# Refining an antibody Fv against an adenylate-forming enzyme

The target is a class I adenylate-forming enzyme family protein from Actinomycetes, possibly a single domain of it.

Target sequence: TKDADGYYTIVDRKKDLIIRGGYNVYPREVEEILYQHPAVAEAAVIGIQHAELGEEVGAAVALKPGAEVDPEELKNFVRDRLAAYKYPRSVWLVDALPKGPTGKILRRKVERSE

Starting Fv: VH: QVQLVQSGAEVKKPGSSVKVSCKASGYTLTYATIHWVRQAPGQGLEWMGWILLYNGSTQYNEKFKGRVTITADKSTSTAYMELSSLRSEDTAVYYCARTENQRAYWGQGTTVTVSS VL: DIQMTQSPSSLSASVGDRVTITCKASQNIMEFLAWYQQKPGKAPKSLISSADTLHSGVPSRFSGSGSGTDFTLTISSLQPEDFATYFCQQDFSLPRTFGQGTKVEIK

The two are predicted to dock like this:
Amino acid sequence: TKDADGYYTIVDRKKDLIIRGGYNVYPREVEEILYQHPAVAEAAVIGIQHAELGEEVGAAVALKPGAEVDPEELKNFVRDRLAAYKYPRSVWLVDALPKGPTGKILRRKVERSE
Amino acid sequence: QVQLVQSGAEVKKPGSSVKVSCKASGYTLTYATIHWVRQAPGQGLEWMGWILLYNGSTQYNEKFKGRVTITADKSTSTAYMELSSLRSEDTAVYYCARTENQRAYWGQGTTVTVSS
Amino acid sequence: DIQMTQSPSSLSASVGDRVTITCKASQNIMEFLAWYQQKPGKAPKSLISSADTLHSGVPSRFSGSGSGTDFTLTISSLQPEDFATYFCQQDFSLPRTFGQGTKVEIK
């Protein structure tokens, strides 16, 4: 495995899965719903450490130029389009998402904005 | 403000198919999820499936064994539910519904009667 | 599939009575439960989502409570327009499933 320079590691296959209180949430499934929202340019869904649940679902979202949206609207958008336990409880807006050399969004570098 | 209007009642013979329409209006319904739910006489409600109007994605209740097909026409904001190989136990009122901020808005229902 | 069981199946009560309807899920559904009212010949109407969130325009005499597997709909002071059948419905997972209904009759 490699981990010092941002190279992928086989151990990180579990980062493609959020386990929220024992329930599987796949970041890609949530991201695909977010991309359907007309204001969303990019989204990255990640697990956030949670004392009781183990993980909670969070999403960093970059909006299209000139778009404005309340993060609560994005939460509700997903809530209405998936089984309810999967929607992100934390959504924060960012100017841009971190990307690797190929232009791919690097979920592991996404951090919750306070 | 948003209204869902369904097609009229139908009488069908066993083995045939029925296609019920559900026309929606309003800007938010371009991205709406349309559910189909049926209610047999004197019975409870049974979820049949849903469609996302934006891209046509569907999910179905497996109890219908592939007899249900849900489609949409994005340009008219109309969803359709087709139930094939009809049986007498498919006699029911068929509803479409959409959700917004967890509140459901229901169409008026379409009575489908299956009798020989 | 998640089974939703309501109690009672029917009840009769007088105007002004406090009415309680329960709904039990076959597994933990957290707070993801809705309540609907249905009058004869009409489509269901949403009352409550997320176990306890009353929708705008729904009279404040309606309230919901519960989480996990046990949920309650309460009508604090029954009115003549409240006779109807009430359904719970989980939206925790798919397929969405409904309770069998509770018919409330006014004496």
């Amino acid at each position: 495995t490699k981990d010092a320079d941002g190279y992928y590691t086989i151990v990180d296959r579990k980062k493609d899965l959020i386990i929220r209180g024992g329930y599987n949430v796949y970041p890609r499934e949530v991201e695909e719903i977010l991309y359907q929202h007309p204001a969303v340019a990019e989204a990255a869904v990640i697990g956030i450490q949670h004392a009781e649940l183990g993980e909670e679902v969070g999403a960093a979202v970059a909006l299209k130029p000139g778009a404005e949206v309340d993060p609560e609207e994005l939460k509700n958008f997903v809530r209405d389009r998936l089984a309810a336990y999967k929607y992100p409880r934390s959504v924060w807006l960012v100017d841009a998402l971190p990307k690797g050399p190929t232009g791919k969004i690097l979920r592991r570098k996404v951090e919750r904005s306070e | 403000q948003v209204q869902l209007v369904q097609s009229g009642a139908e009488v069908k013979k066993p083995g045939s198919s029925v296609k019920v329409s559900c026309k929606a209006s309003g800007y938010t319904l371009t991205y709406a999820t349309i559910h189909w739910v049926r209610q047999a006489p004197g019975q409870g409600l049974e979820w049949m499936g849903w469609i996302l109007l934006y891209n046509g994605s569907t999910q179905y209740n497996e109890k219908f064994k592939g007899r249900v097909t849900i489609t949409a026409d994005k340009s008219t904001s109309t969803a359709y539910m087709e139930l094939s190989s009809l049986r007498s136990e498919d006699t029911a009122v068929y509803y479409c519904a959409r959700t917004e901020n967890q509140r459901a808005y229901w169409g008026q229902g379409t009575t489908v009667t299956v009798s020989s | 599939d998640i089974q939703m069981t309501q109690s009672p199946s029917s009840l009769s009560a007088s105007v002004g009575d406090r009415v309680t309807i329960t709904c039990k899920a076959s597994q933990n559904i957290m707070e993801f439960l809705a309540w609907y009212q249905q009058k004869p010949g009409k489509a269901p109407k949403s009352l409550i989502s997320s176990a306890d969130t009353l929708h705008s325009g729904v009279p404040s005499r309606f309230s919901g409570s519960g989480s996990g597997t046990d949920f309650t709909l309460t009508i604090s002071s029954l009115q003549p327009e409240d006779f109807a059948t009430y359904f719970c419905q989980q939206d925790f997972s798919l397929p969405r499933t409904f309770g069998q209904g509770t018919k409330v009759e006014i004496k």

The site combines helical residues (E32, I33, Q36, N76, F77, R79, D80, R81, A84, Y85), strand residues (R20, Y23) and loop residues (L82, A83, Y87, R89). Binder residues are labelled HC or LC, for heavy or light chain, and all others belong to the target. Numbering runs sequentially along each chain.

Every structure and binding effect here is computed rather than measured. Each variant is built on and compared with the baseline, the best design so far, which is initially the starting Fv.

## HC T33->Y and LC F32->S

This pair of swaps gives a far looser predicted binder than the baseline. HC T33, in CDR-H1, only grazes D80 and R81, while LC F32, in CDR-L1, lies against R79, A84, Y85 and Y87. The variant has no reliable pose. Serine cannot cover the ring's surface and tyrosine may crowd its neighbours, but either swap could be responsible.

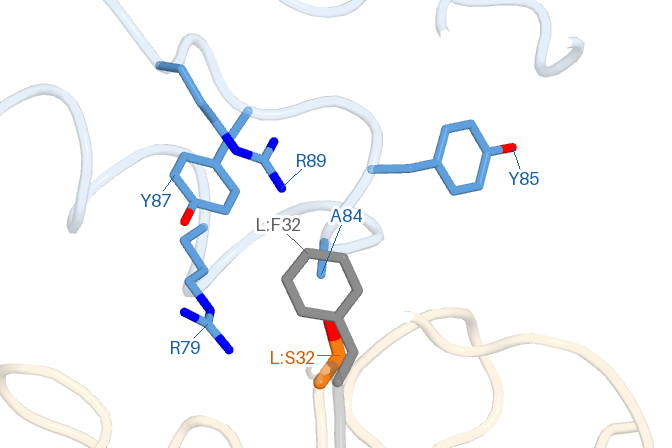
LC F32->S beside R79, A84, Y85, Y87 and R89, with the old side chain gray, the new one orange and target residues blue. These views use one predicted model apiece and draw its polar contacts as dashes; the text follows the consensus of the predictions, so the two can differ.

## HC Y31->H and HC Q102->H

Introduced into the baseline, these histidines impair predicted binding. HC Y31 rests on P38, and HC Q102, in CDR-H3, leans on R79 and hydrogen-bonds to D80. Histidine may reproduce these contacts poorly, although the new pose is too uncertain to tell.

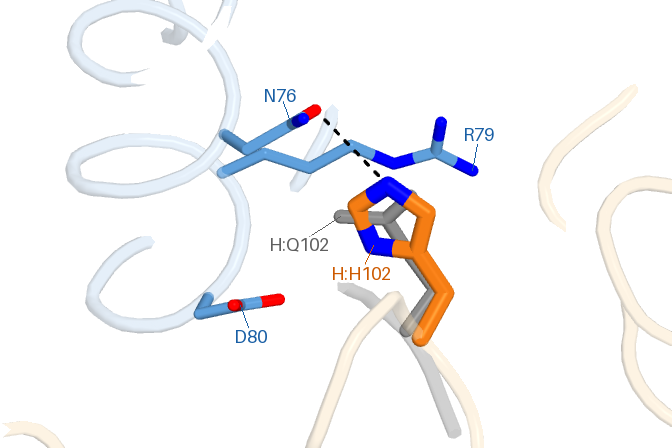
HC Q102->H with N76, R79 and D80.

## HC W50->H and LC F32->V

The binder with these swaps is predicted to fall far short of the baseline. HC W50, in CDR-H2, covers R81 and L82. Both swaps shrink an aromatic contact residue, so lost packing is a plausible cause, but no dependable pose emerges.

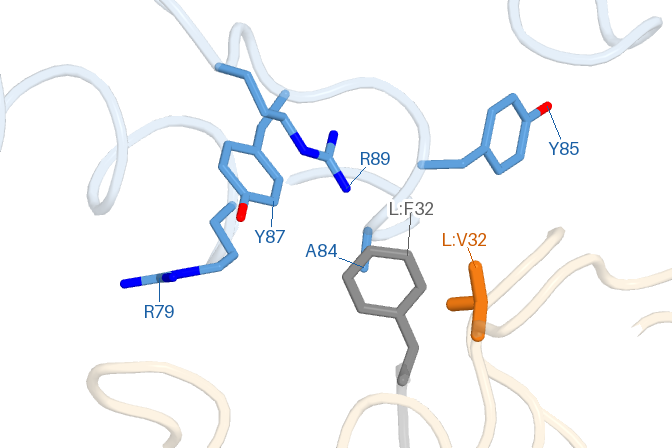
LC F32->V with R79, A84, Y85, Y87 and R89.

## HC Y31->T, HC L52->Y and HC T99->V

Here is what this trio does: it lowers predicted affinity. It removes the ring on P38, enlarges a residue that brushes I33 and R81, and takes away a hydroxyl near D80. The model cannot place the variant confidently, so the cause stays open and the starting Fv remains the baseline.

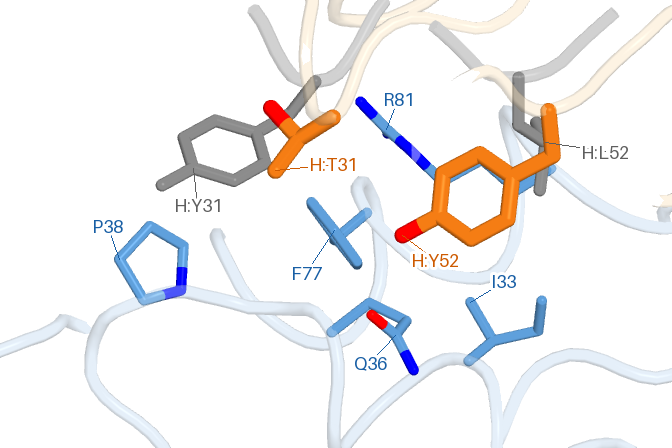
HC L52->Y and HC Y31->T with I33, Q36, P38, F77 and R81.

## HC Y27->R

This swap yields a far tighter predicted binder. Neither tyrosine nor arginine makes steady target contact from this CDR-H1 position. Elsewhere, HC Y31 gains packing on V69, HC T33 and HC H35 settle against D80, and LC F92 loses its backbone hydrogen bond to A84. The benefit seems indirect, perhaps through the loop's shape. The variant becomes the baseline.

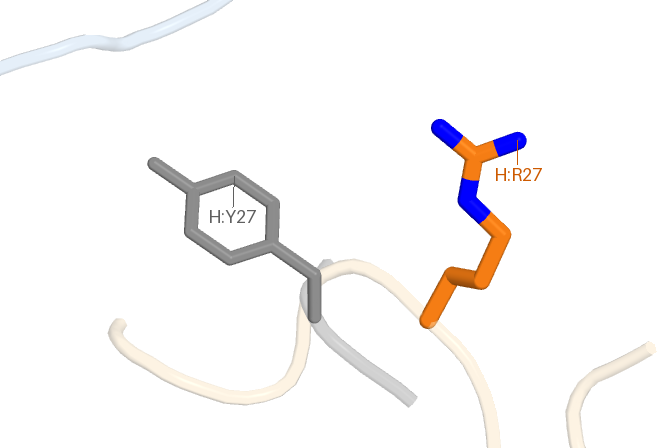
HC Y27->R, with the old binder laid onto the new pose and no target residue near enough to draw.

## HC Q102->Y

Placed in the baseline, this tyrosine leaves predicted binding about the same. The glutamine now hydrogen-bonds to N76 and Y87. Tyrosine gives up the bonds to N76, keeps the one to Y87 and packs against R79 and Y87, while LC F92 regains its backbone bond to A84. Gains and losses apparently cancel, and glutamine stays.

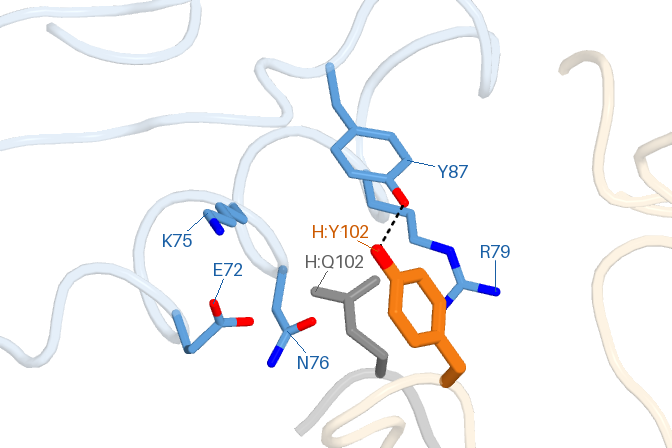
HC Q102->Y with E72, K75, N76, R79 and Y87.

## HC Q102->K

The binder with this lysine roughly matches the baseline in predicted affinity. It only skims N76, R79 and Y87, which suggests that the glutamine's hydrogen bonds add little net strength here. The swap is not kept.

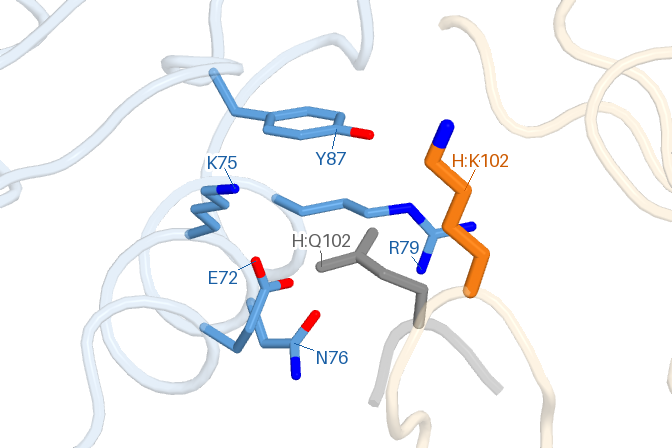
HC Q102->K with E72, K75, N76, R79 and Y87.

## HC L29->F and LC M30->E

Together, these swaps raise predicted affinity. HC position 29 has no steady target contact before or after. LC M30 rests on Y23, whereas glutamate forms salt bridges with R20 and R89, a natural match for that positive patch.

The pose also shifts. HC Y31 leaves H37, A39 and V69 and bonds through its backbone to R81, HC T33 bonds to the D80 backbone, and HC W50 gains packing on L82. The salt bridges are a likely contributor, though not isolated here. Both swaps enter the baseline.

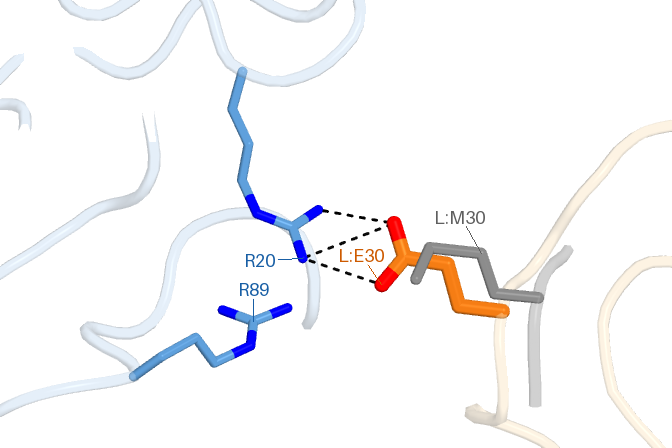
LC M30->E with R20 and R89, the old binder laid onto the new pose.

## LC F32->L and LC S93->W

The result of this pair is a looser predicted binder. LC F32 spans R79, A84 and Y87, but leucine reaches only A84. In CDR-L3, tryptophan adds Y23 to the serine's contact with Y85, while HC T33 loses its bond to D80. The added packing may not repay the loss of a flat ring suited to arginine and tyrosine neighbours. Neither swap is kept.

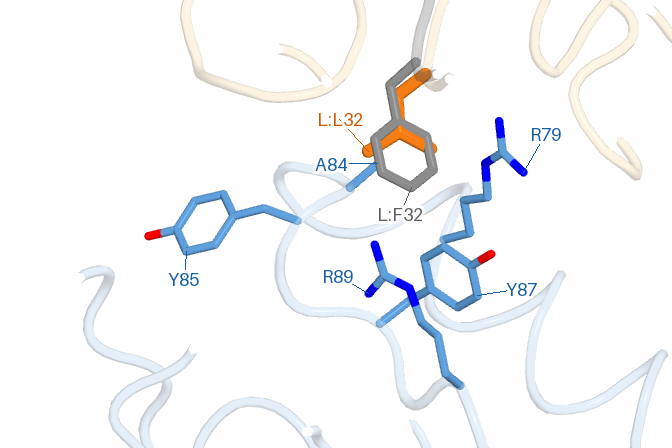
LC F32->L with R79, A84, Y85, Y87 and R89.

## HC Y54->H and LC E30->M

Made in the baseline, these changes sharply impair predicted binding. HC Y54, in CDR-H2, packs on Q36, while histidine finds no steady contact. Methionine returns to Y23, giving up the salt bridges with R20 and R89. As the pose shifts, LC F32 trades Y87 for Y85, and the hydrogen bonds from HC T33 to D80 and LC Q27 to Y23 disappear. This fits a useful role for the glutamate, though the histidine may share the blame. The baseline stands.

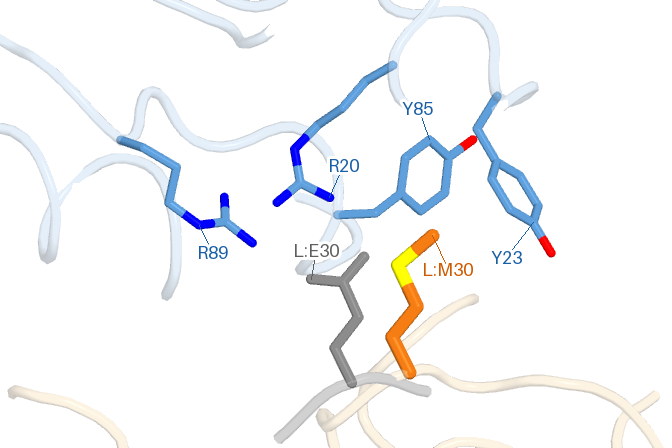
LC E30->M with R20, Y23, Y85 and R89.

## LC S93->G

The glycine variant underperforms the baseline in the prediction. Serine sits against Y85, whereas glycine merely grazes A83. The lost packing, or a floppier CDR-L3, could explain the drop. Serine stays.

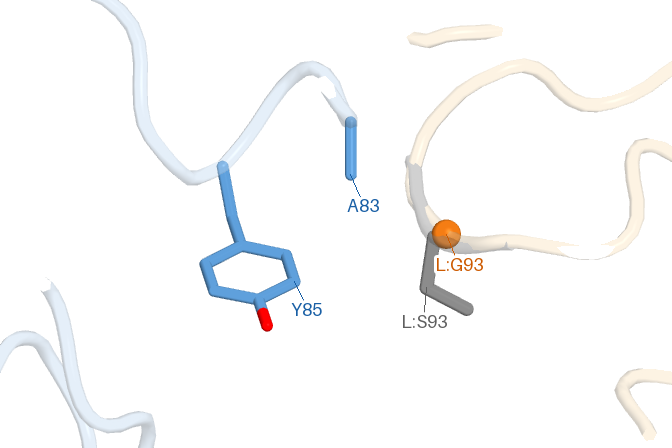
LC S93->G with A83 and Y85.

## LC I29->V, LC D91->L and LC L94->D

Here is the effect of these three swaps: predicted affinity rises. LC position 29 stays clear of the target, and LC position 94 still just brushes A83. Leucine at LC position 91 loses the aspartate's salt bridge with R79 but retains the backbone bond to A84.

Meanwhile, HC T33 moves its hydrogen bond from the D80 backbone to that of R81 and packs there, and HC L52 gains I33. HC Y31 leaves P38, and HC W50 leaves R81. The local contacts do not explain the gain, and no single swap can claim it. All three join the baseline.

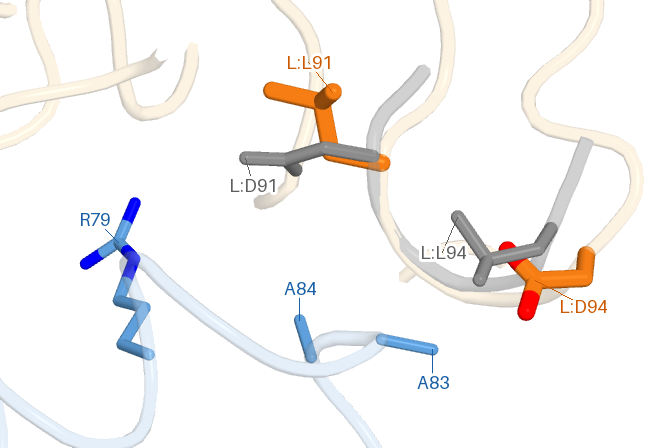
LC D91->L and LC L94->D with R79, A83 and A84.

## HC T33->V, LC F32->L and LC F92->M

This combination makes a far looser predicted binder. Valine still packs on R81 but lacks the hydroxyl to bond with its backbone. Leucine again touches only A84, abandoning R79, Y87 and R89. Methionine preserves LC F92's packing on Y23 and Y85 and its backbone bonds to A84 and Y85. Some contacts rearrange elsewhere, but the first two swaps are the likelier culprits. None is kept.

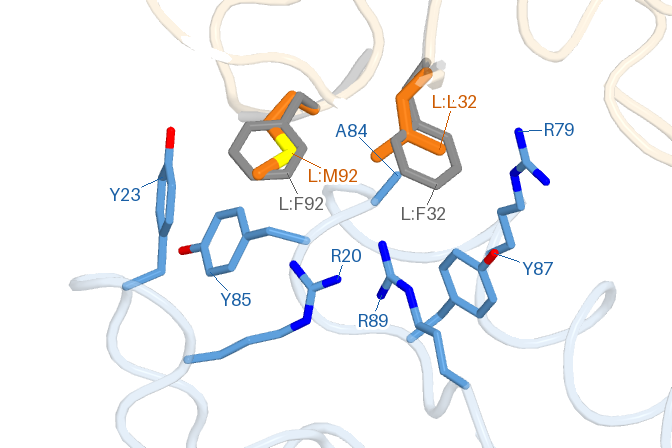
LC F92->M and LC F32->L with R20, Y23, R79, A84, Y85, Y87 and R89.

## HC T99->I

Swapped into CDR-H3, isoleucine makes little difference to predicted binding. Both residues pack against D80, so the hydroxyl appears dispensable. The baseline retains threonine.

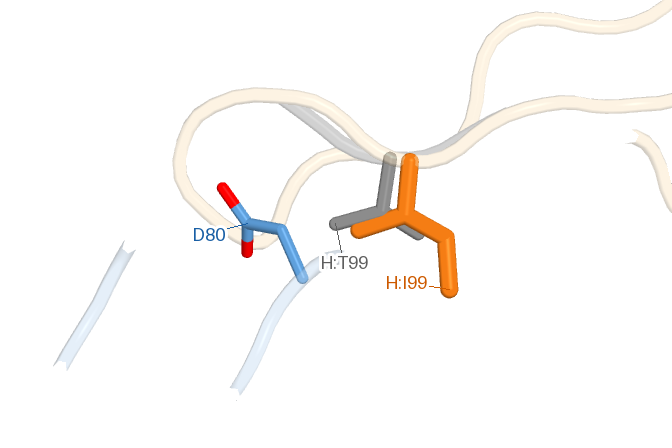
HC T99->I with D80.

## HC T33->S, HC Y54->R and LC F92->I

The binder with these swaps trails far behind the baseline in predicted affinity. Serine bonds to the D80 backbone and loses the threonine's hold on R81. Arginine keeps Q36 but loses the tyrosine's contact with I33, which HC L52 also leaves. Isoleucine preserves the contacts of LC F92, although LC Q27 loses Y23 and LC R96 loses A83. Weaker coverage of nonpolar I33 may contribute. The baseline is unchanged.

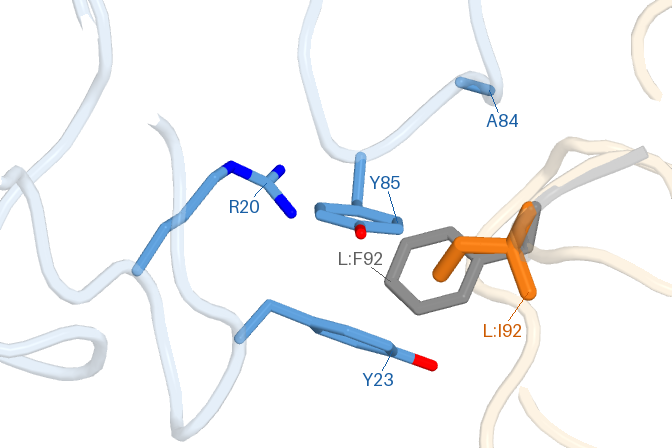
LC F92->I with R20, Y23, A84 and Y85.

## HC T28->V, HC Y54->D and LC F32->K

These swaps greatly lower predicted affinity. HC T28 only skims R81, but the other changes replace well-packed rings with charges. Aspartate is a poor partner for I33, and lysine could be repelled by R79 and R89. With no trustworthy pose, both explanations are tentative. The variant is set aside.

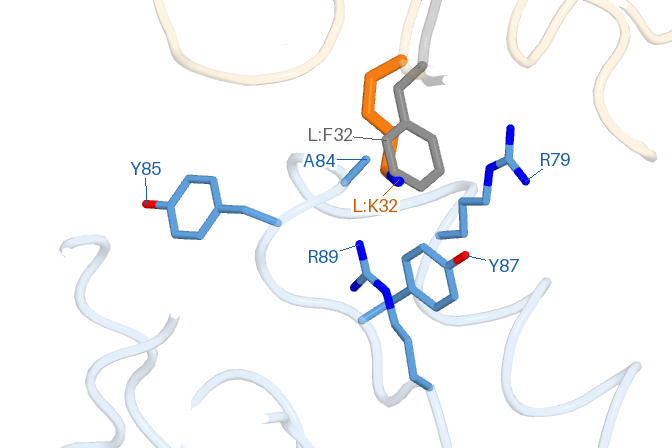
LC F32->K with R79, A84, Y85, Y87 and R89, the variant laid onto the earlier design's pose.

## HC Y54->K, HC N55->R and LC F92->W

This set produces a far looser predicted binder. Lysine loses the packing on I33 and Q36, only grazing Y35 and Q36. Arginine, like the asparagine before it, makes little contact near E32. Tryptophan keeps the phenylalanine's contacts, adding a hydrogen bond to Y23 and packing on A84. However, the pose shifts, breaking the LC E30 salt bridges and the HC T33 bond to R81. These losses probably outweigh the local gain, so the baseline stands.

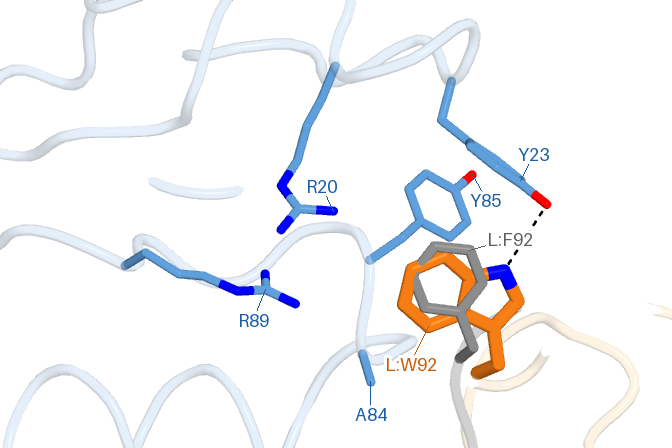
LC F92->W with R20, Y23, A84, Y85 and R89.

## The resulting design

The best design carries HC Y27->R, HC L29->F, LC I29->V, LC M30->E, LC D91->L and LC L94->D. It has a confidently modelled interface and is predicted to bind far more tightly than the starting Fv.

Final Fv: VH: QVQLVQSGAEVKKPGSSVKVSCKASGRTFTYATIHWVRQAPGQGLEWMGWILLYNGSTQYNEKFKGRVTITADKSTSTAYMELSSLRSEDTAVYYCARTENQRAYWGQGTTVTVSS VL: DIQMTQSPSSLSASVGDRVTITCKASQNVEEFLAWYQQKPGKAPKSLISSADTLHSGVPSRFSGSGSGTDFTLTISSLQPEDFATYFCQQLFSDPRTFGQGTKVEIK

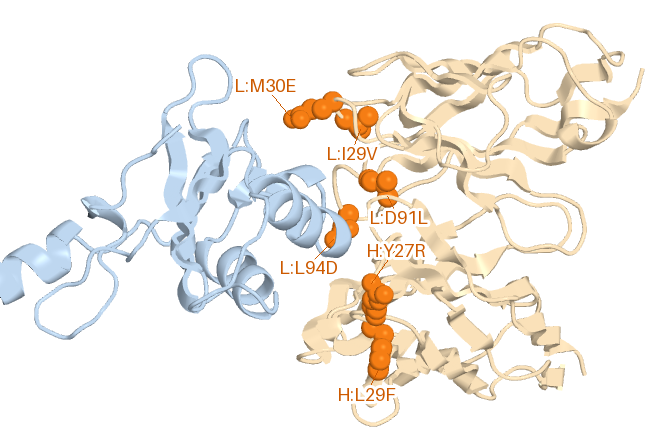
The whole final complex, with the target pale blue, the binder pale orange and side chains that differ from the start as orange spheres.

## What this target wants

On the light chain, the predictions favor an acidic residue at position 30 facing R20 and R89, and phenylalanine at 32 against R79, A84, Y87 and R89. The backbone of LC L91 and LC F92 pairs with A84 and Y85, while LC F92 and LC S93 pack on Y85. A salt bridge from LC position 91 to R79 appears optional.

On the heavy chain, they favor threonine at 33 to pack and hydrogen-bond at R81, with HC L52 and HC Y54 covering I33. HC Y31 lies against Q36 and F77, and CDR-H3 meets D80 and R81, including a salt bridge from HC E100 to R81. HC positions 99 and 102 tolerate some variation. Arginine at HC position 27 is favored despite making no steady contact.

The predictions argue against glycine at LC position 93, and against small or charged replacements for LC F32 and HC Y54, although those rings are only ever changed alongside other residues. They also discourage adding local contacts at the cost of established ones elsewhere.